# Nanobody variants against DprA-like DNA processing chain A

The target is DprA-like DNA processing chain A, possibly a single domain of it. Its site is a largely helical surface bordered by loops.

Target sequence: MTHRVLITGSRDWTDRHAVGLALQSELEKHGEILILNGMCERGADLHAHEYYLMHGSKWVREKEFPADWSRDCTSSCYHKPRYRNGERYCPLAGHLRNQAMVDFGADVCLAFPLEDSRGTYDCMKRAKKAKIPVRNLGFGGERCQPRLNYHSMPHRGCILR

Starting nanobody: QWQLVESGGGLVQAGGSLRLSCTASGRGFGRFPMGWYRQTAGNEREWVAFINANGRTKYADSVKGRFTISRDNAKNTVYLQMNSLKPEDTAVYYCARILLLGRGGSEPNYWGQGTPVTVSS

The two are predicted to dock like this:
């Protein structure tokens, strides 16, 4: 069975290397992966997509789950419609996309939150509720790398104490 | 655990050709992208060429049209055919299993020992 890897993370995640290493590790361990990607235009989703563009093959595939920001908010929405640049959007769309990824099913969730990453923590919570193992590789998580490795900037979401 | 061994380097006159080989000892060779890097004294390793598991290739602009990367998955081997060599191609050439292409050089998670190439005028 193809190992399904759910990616979630901050739109402001900058460490492409951390995302790439995590995906490569899953490929090494399982031989074949399917990346479930929420397709945000920047951050961890973009870095995972860039990994797919580089490494895509019959052993590395990607399934896209873009959010439908233009969806109509019905009376069942918990949120009123909001506006960005004069266009109406549904603030629930990101949560619905996160649930759709979880409902598709995954063998692991690799998470790259920053401190204030509400969408990422929402996806992590949904994955945990669905009994998907979650590996927090960002702020407050297990995969902190020393600032002095070979990057001059600290890894966002990894603070040495 | 992977080991990578490069061969085929040497001295060649400008305009000449060399073919580098890299043999991997590791499971799943055909599933992983491979590449070549090179390093001149006092500089960071620079990416040269990339080939993924499907055979898709990419090249640095400085070698495009002159170098060709290929692979033979049955032999666990990746090749770099270097044509129309210039003195500025003089470097130690490293085979690598590629993670990402990017600035800073150390993106691969396995490297070979390197094979020196000298291109004389």
């Amino acid at each position: 069975m193809t190992h399904r890897v759910l990616i979630t993370g901050s739109r402001d995640w900058t460490d492409r290397h951390a995302v790439g290493l995590a995906l490569q590790s899953e490929l090494e361990k399982h031989g074949e992966i399917l990346i479930l990607n929420g397709m945000c235009e920047r951050g961890a989703d973009l870095h995972a997509h860039e990994y797919y563009l580089m490494h895509g093959s019959k052993w590395v595939r990607e399934k896209e789950f873009p959010a439908d920001w233009s969806r109509d908010c019905t009376s069942s929405c918990y949120h009123k419609p909001r506006y960005r640049n004069g266009e109406r959007y549904c603030p629930l769309a990101g949560h619905l996309r996160n649930q759709a990824m979880v409902d598709f099913g995954a063998d692991v969730c690799l998470a790259f939150p920053l401190e204030d990453s509400r969408g990422t923590y929402d996806c992590m919570k949904r994955a945990k509720k669905a009994k998907i193992p979650v590996r927090n590789l960002g702020f407050g998580g297990e995969r902190c790398q020393p600032r002095l490795n070979y990057h001059s900037m600290p890894h966002r979401g990894c603070i040495l104490r | 655990q992977w080991q990578l061994v490069e061969s085929g380097g040497g001295l060649v006159q400008a305009g000449g050709s060399l073919r580098l080989s890299c043999t991997a000892s590791g499971r799943g060779f055909g599933r992983f992208p491979m590449g070549w890097y090179r390093q001149t004294a006092g500089n960071e390793r620079e990416w040269v060429a990339f080939i993924n598991a499907n055979g898709r290739t990419k090249y640095a602009d400085s070698v495009k049209g002159r170098f060709t990367i290929s692979r033979d998955n049955a032999k666990n081997t990746v090749y770099l055919q270097m044509n129309s060599l210039k003195p500025e191609d003089t470097a130690v050439y490293y085979c690598a299993r590629i993670l990402l292409l990017g600035r800073g050089g150390s993106e691969p998670n396995y490297w070979g020992q390197g094979t020196p190439v000298t291109v004389s005028s």

On the target, one helical stretch runs from R16 to E28 and another from H47 to H55, followed by a loop from G56 to W59. Numbering is sequential along each chain and follows no antibody scheme. All structures and binding outcomes here come from computation, and none is measured. Each variant is compared with its parent, the best design at that point.

## F32I

Binder F32, in CDR1, rests against target Q24, L27 and E28. With isoleucine here, predicted binding is weaker. The variant has no reliable pose, so its contacts are unknown, but a shorter, branched side chain may cover this helical patch less well than a flat ring.

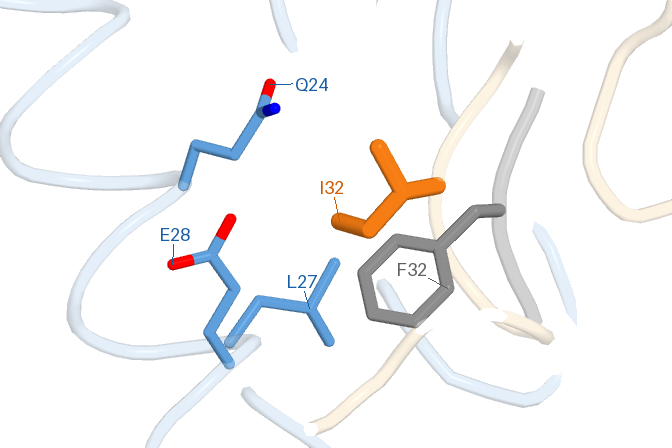
F32I beside target Q24, L27 and E28, with the old side chain gray, the new one orange and target residues blue. Here and below, any dashes link polar atoms that lie close in one sampled model; the description keeps to bonds found in a majority of the models.

## L99P

Binder L99, in CDR3, lies among target H17, G20, L21, Q24 and Y51, and its backbone hydrogen-bonds to H55. The proline variant ranks worse and cannot be placed with confidence. Proline lacks both leucine's reach and a backbone NH, so it could compromise packing and hydrogen bonding together.

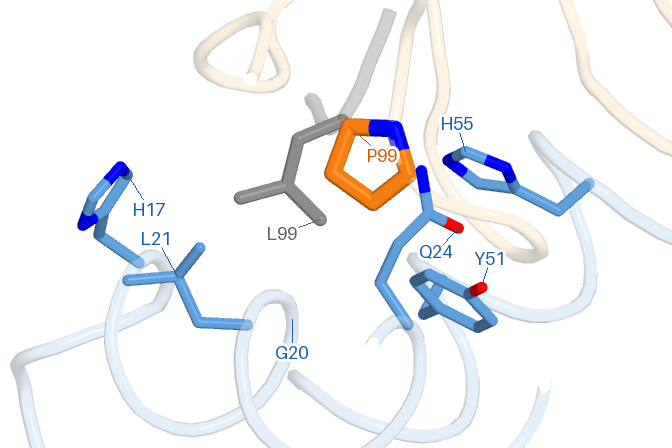
L99P laid onto the parent's pose, among target H17, G20, L21, Q24, Y51 and H55.

## S106P

Binder S106, in CDR3, only grazes target H17. With proline, predicted binding is far stronger, and this variant becomes the parent.

P106 packs against target M54. Binder P33 also reaches that methionine, binder N54 hydrogen-bonds to the target G56 backbone, and binder L100 meets target E50. Proline probably adds nonpolar surface while holding CDR3 in a shape that seats the other loops better.

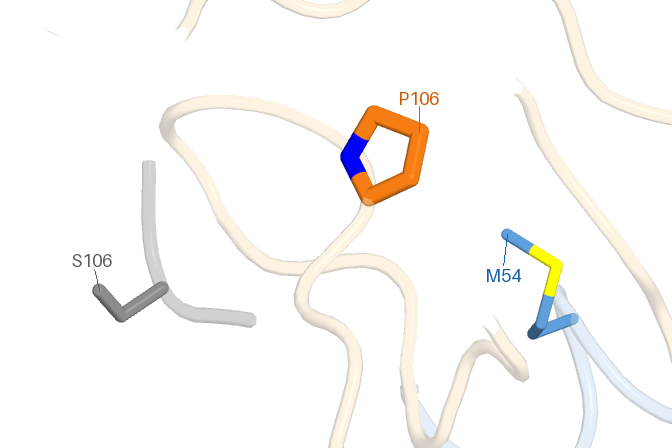
S106P near target M54, with the old binder laid onto the new pose.

## L101K

Binder L101, in CDR3, touches target L53 and M54 and shares a backbone-to-backbone hydrogen bond with E50. The lysine variant is predicted to bind far worse. No dependable pose emerges, but placing a charge against these nonpolar side chains is a plausible cost.

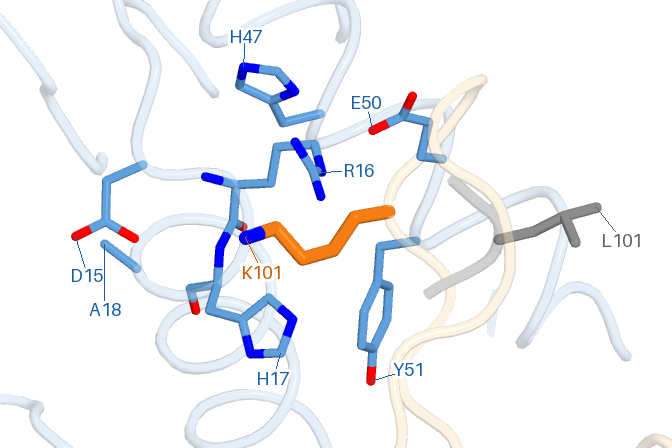
L101K laid onto the parent's pose, near target R16, H17, H47, E50 and Y51.

## G30S

Binder G30, in CDR1, makes only glancing contact with target W59. The serine variant ranks about the same, so the parent keeps glycine. Serine's contact with W59 is just as faint, suggesting that a small side chain has little to gain or disturb at this edge.

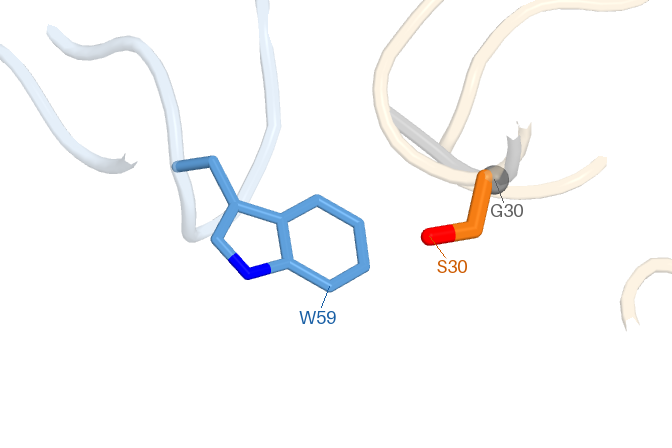
G30S beside target W59.

## N54D

Binder N54, in CDR2, lies against target S57 and hydrogen-bonds to the G56 backbone. The aspartate variant is predicted to bind better, and the change is carried forward with S106P.

D54 stays against S57 but bonds to the backbone of target K58, while binder N52 takes up the bond to G56. Binder L100 also gains contact with target Y51. A carboxylate is a good acceptor for a backbone NH, so this arrangement may match the target loop better.

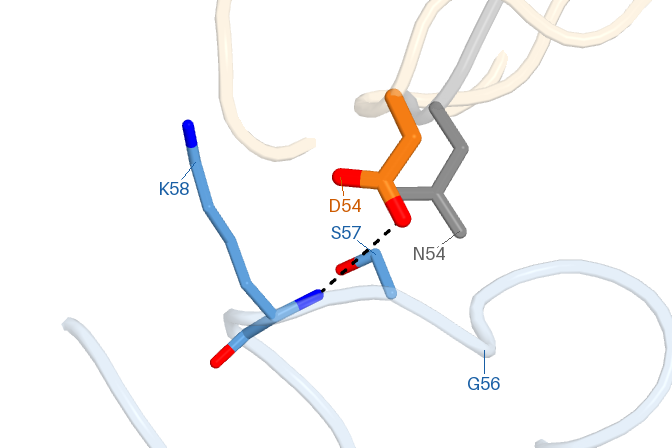
N54D beside target G56, S57 and K58.

## N109Q

Binder N109, late in CDR3, scarcely reaches target L21 and Q24. With glutamine the design ranks better and becomes the parent. Q109 packs against L21 and hydrogen-bonds to Q24. The extra methylene apparently brings the same amide chemistry within range of the helix.

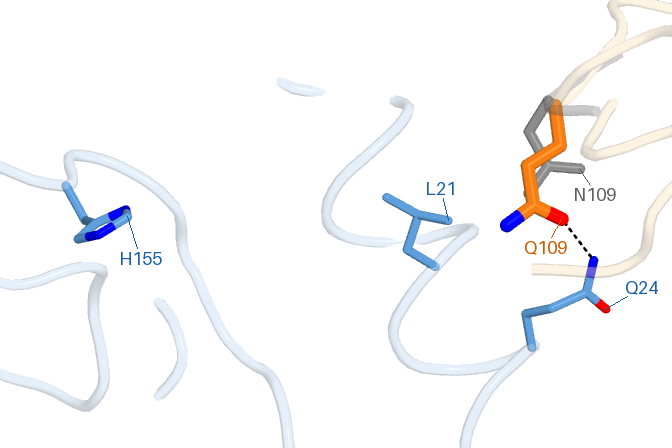
N109Q with target L21, Q24 and H155.

## P33H

Binder P33, in CDR1, sits against target M54 and H55. Histidine makes predicted binding far weaker. It keeps contact with H55 and hydrogen-bonds to the M54 backbone, but the nanobody shifts, and binder N52 and D54 lose their hold on target G56, S57 and K58. The larger ring seems to gain a local bond at the expense of CDR2.

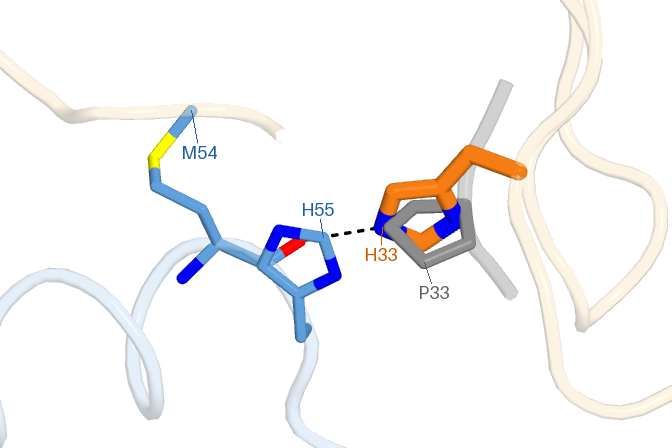
P33H beside target M54 and H55.

## L99M

Binder L99 spans both helices, touching target H17, G20, L21, Q24 and Y51, with a backbone bond to H55. The methionine variant ranks far worse. M99 keeps all of these except Y51, but binder P33 parts from target M54, and binder L101 loses its packing and backbone bond with target E50. Leucine's branched shape, beyond its hydrophobicity, probably helps seat the binder on the second helix.

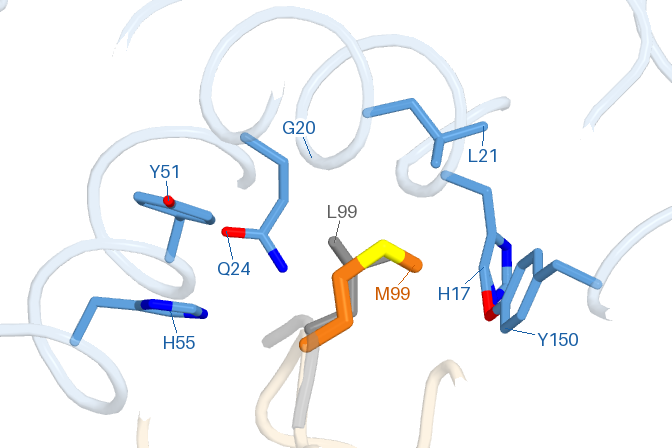
L99M among target H17, G20, L21, Q24, Y51 and H55.

## E107Q

Binder E107, in CDR3, forms a salt bridge with target R16 and a hydrogen bond with H17. With glutamine, the nanobody is predicted to bind far worse. Q107 merely brushes H17, and binder P33, L99 and L100 lose contact with target M54, Y51 and E50, respectively. Since the two side chains are nearly the same size, the negative charge is likely what matters.

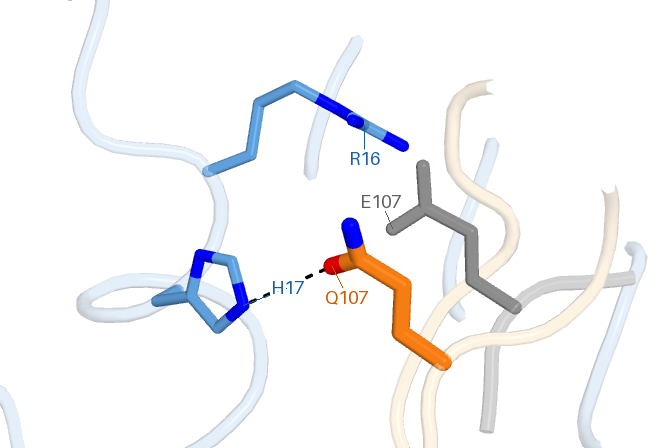
E107Q beside target R16 and H17.

## P33L

Leucine replaces binder P33, the CDR1 residue touching target M54 and H55. Predicted binding is weaker. L33 touches the same pair, and binder I98 and L100 gain contacts with target Q24 and H17, respectively. However, binder N52 loses its bond to target G56, I98 leaves target M54, and L99 leaves target Y51. Keeping the local contacts seems insufficient when the neighbouring loops are disturbed.

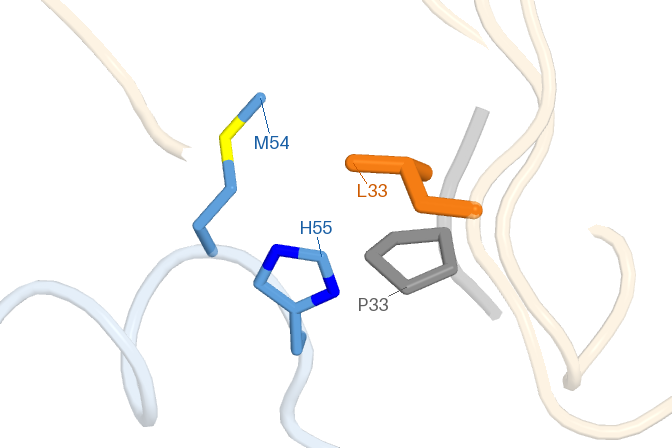
P33L beside target M54 and H55.

## I98E

Binder I98, in CDR3, leans on target M54 and hydrogen-bonds through its backbone to H55. The glutamate variant ranks worse. E98 still meets M54, but the H55 bond disappears, as does packing between binder L101 and target E50. A carboxylate is probably a poorer neighbour for methionine than a hydrocarbon side chain.

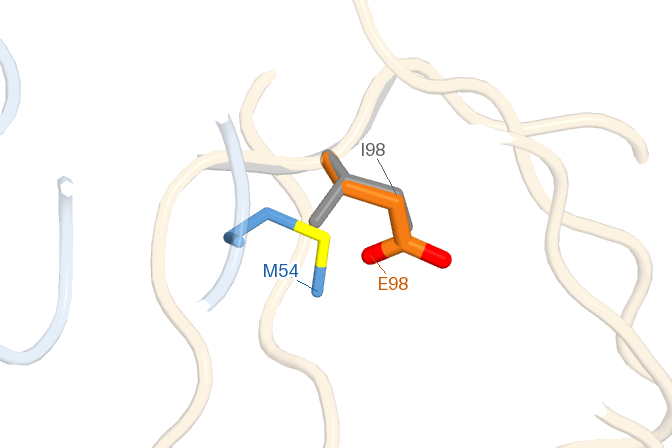
I98E beside target M54.

## D54S

Binder D54, in CDR2, touches target S57 and bonds to the target K58 backbone. The serine variant is predicted to bind worse. S54 only skims target G56 and S57, binder N52 loses its G56 bond, and binder L101 no longer packs against target E50. Short and uncharged, serine appears unable to hold this loop as aspartate does.

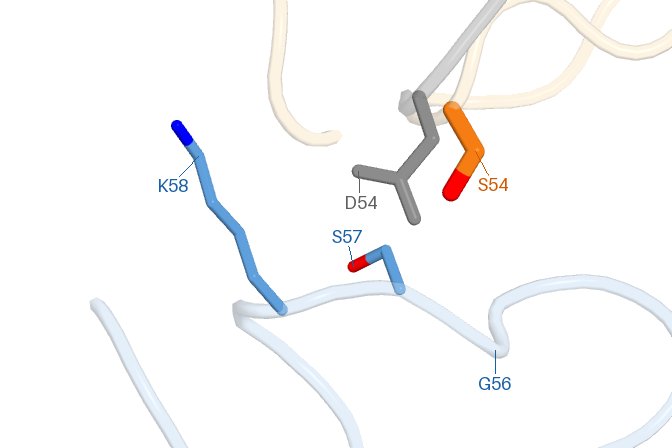
D54S beside target G56, S57 and K58.

## L100W

Binder L100, in CDR3, lies against target R16 and E50. Tryptophan gives weaker predicted binding. The pose moves, with W100 on target M54 and its backbone bonded to H55. Binder K58 gains contact with M54, and binder L101 with target R16 and Y51, but binder P33 and I98 lose M54, and L99 loses target Q24. The bulky indole probably forces a less favorable fit.

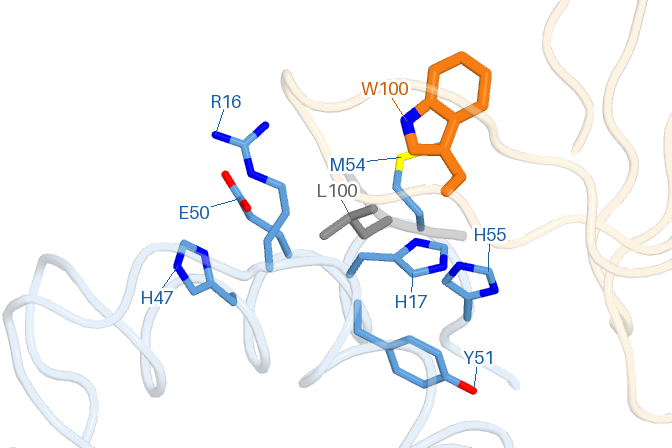
L100W with target R16, E50, Y51, M54 and H55.

## F50Y

Binder F50, in CDR2, contacts target M54. With tyrosine, the design ranks worse. Y50 hardly touches M54, and the nanobody settles differently. New hydrogen bonds form, including from binder N52 and R56 to the backbones of target M54 and L53, while CDR2 loses its bonds to target G56 and K58. The added hydroxyl may fit poorly in the nonpolar cluster around M54.

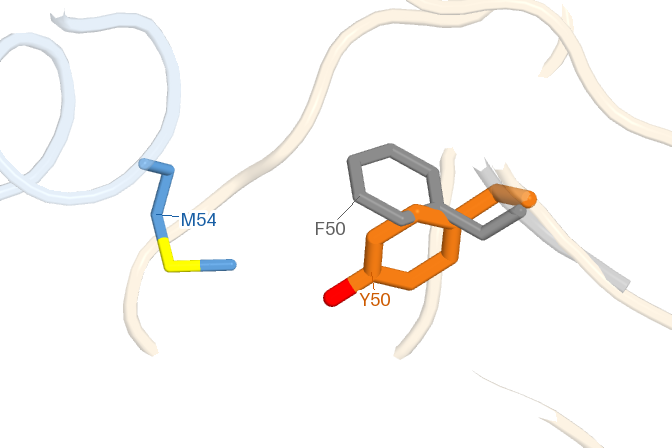
F50Y near target M54, with the old binder laid onto the new pose.

## P33F

Phenylalanine takes the place of binder P33, which rests on target M54 and H55. Predicted binding is far weaker. F33 keeps both contacts, and CDR3 gains others with target Q24 and H17. However, binder F50 leaves M54, and binder N52 and D54 lose their bonds to the target loop. As with histidine and leucine, extra bulk here seems to unseat CDR2.

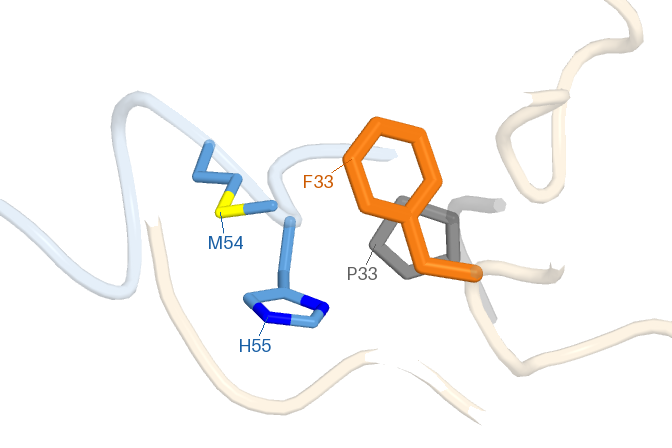
P33F beside target M54 and H55.

## The design with S106P, N54D and N109Q

The best design carries these three changes and ranks far better than the start, with an interface that is modelled with confidence.

Final nanobody: QWQLVESGGGLVQAGGSLRLSCTASGRGFGRFPMGWYRQTAGNEREWVAFINADGRTKYADSVKGRFTISRDNAKNTVYLQMNSLKPEDTAVYYCARILLLGRGGPEPQYWGQGTPVTVSS

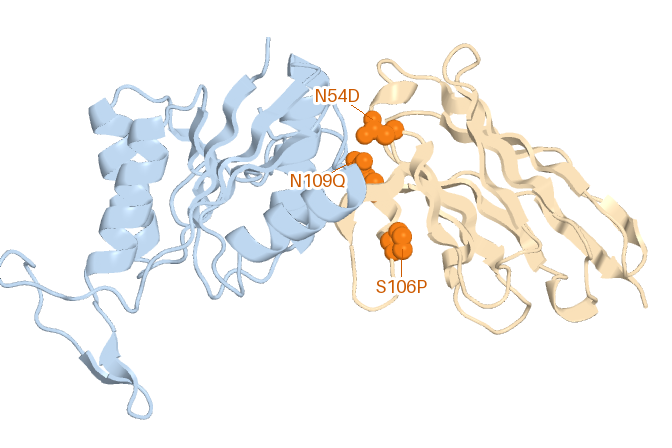
The final complex, with the target pale blue, the binder pale orange and the side chains changed by S106P, N54D and N109Q as orange spheres.

## What this target wants from a binder

The predictions favor closely fitted nonpolar side chains around target M54, supplied by binder P33, F50, I98, L101 and P106. Proline at 106 gives the largest predicted gain. Binder L99 bridges the two helices and outranks both proline and methionine, while the aromatic F32 outranks isoleucine near target L27.

Around this core, they favor polar groups with suitable charge and reach: glutamate at binder 107 for target R16 and H17, aspartate at 54 for the target loop backbone, and glutamine at 109 for target L21 and Q24. Binder N52 bonds to target G56, R31 to target G31, and R97 pairs with target E28, though no variant changes these three.

The predictions argue against larger residues at binder 33, tryptophan at 100, tyrosine at 50, glutamate at 98, lysine at 101, and removing the charge at 54 or 107. Several of these changes create new contacts yet rank worse, so a new contact is best judged by whether the packing around target M54 and the bonds to the adjoining loop survive it.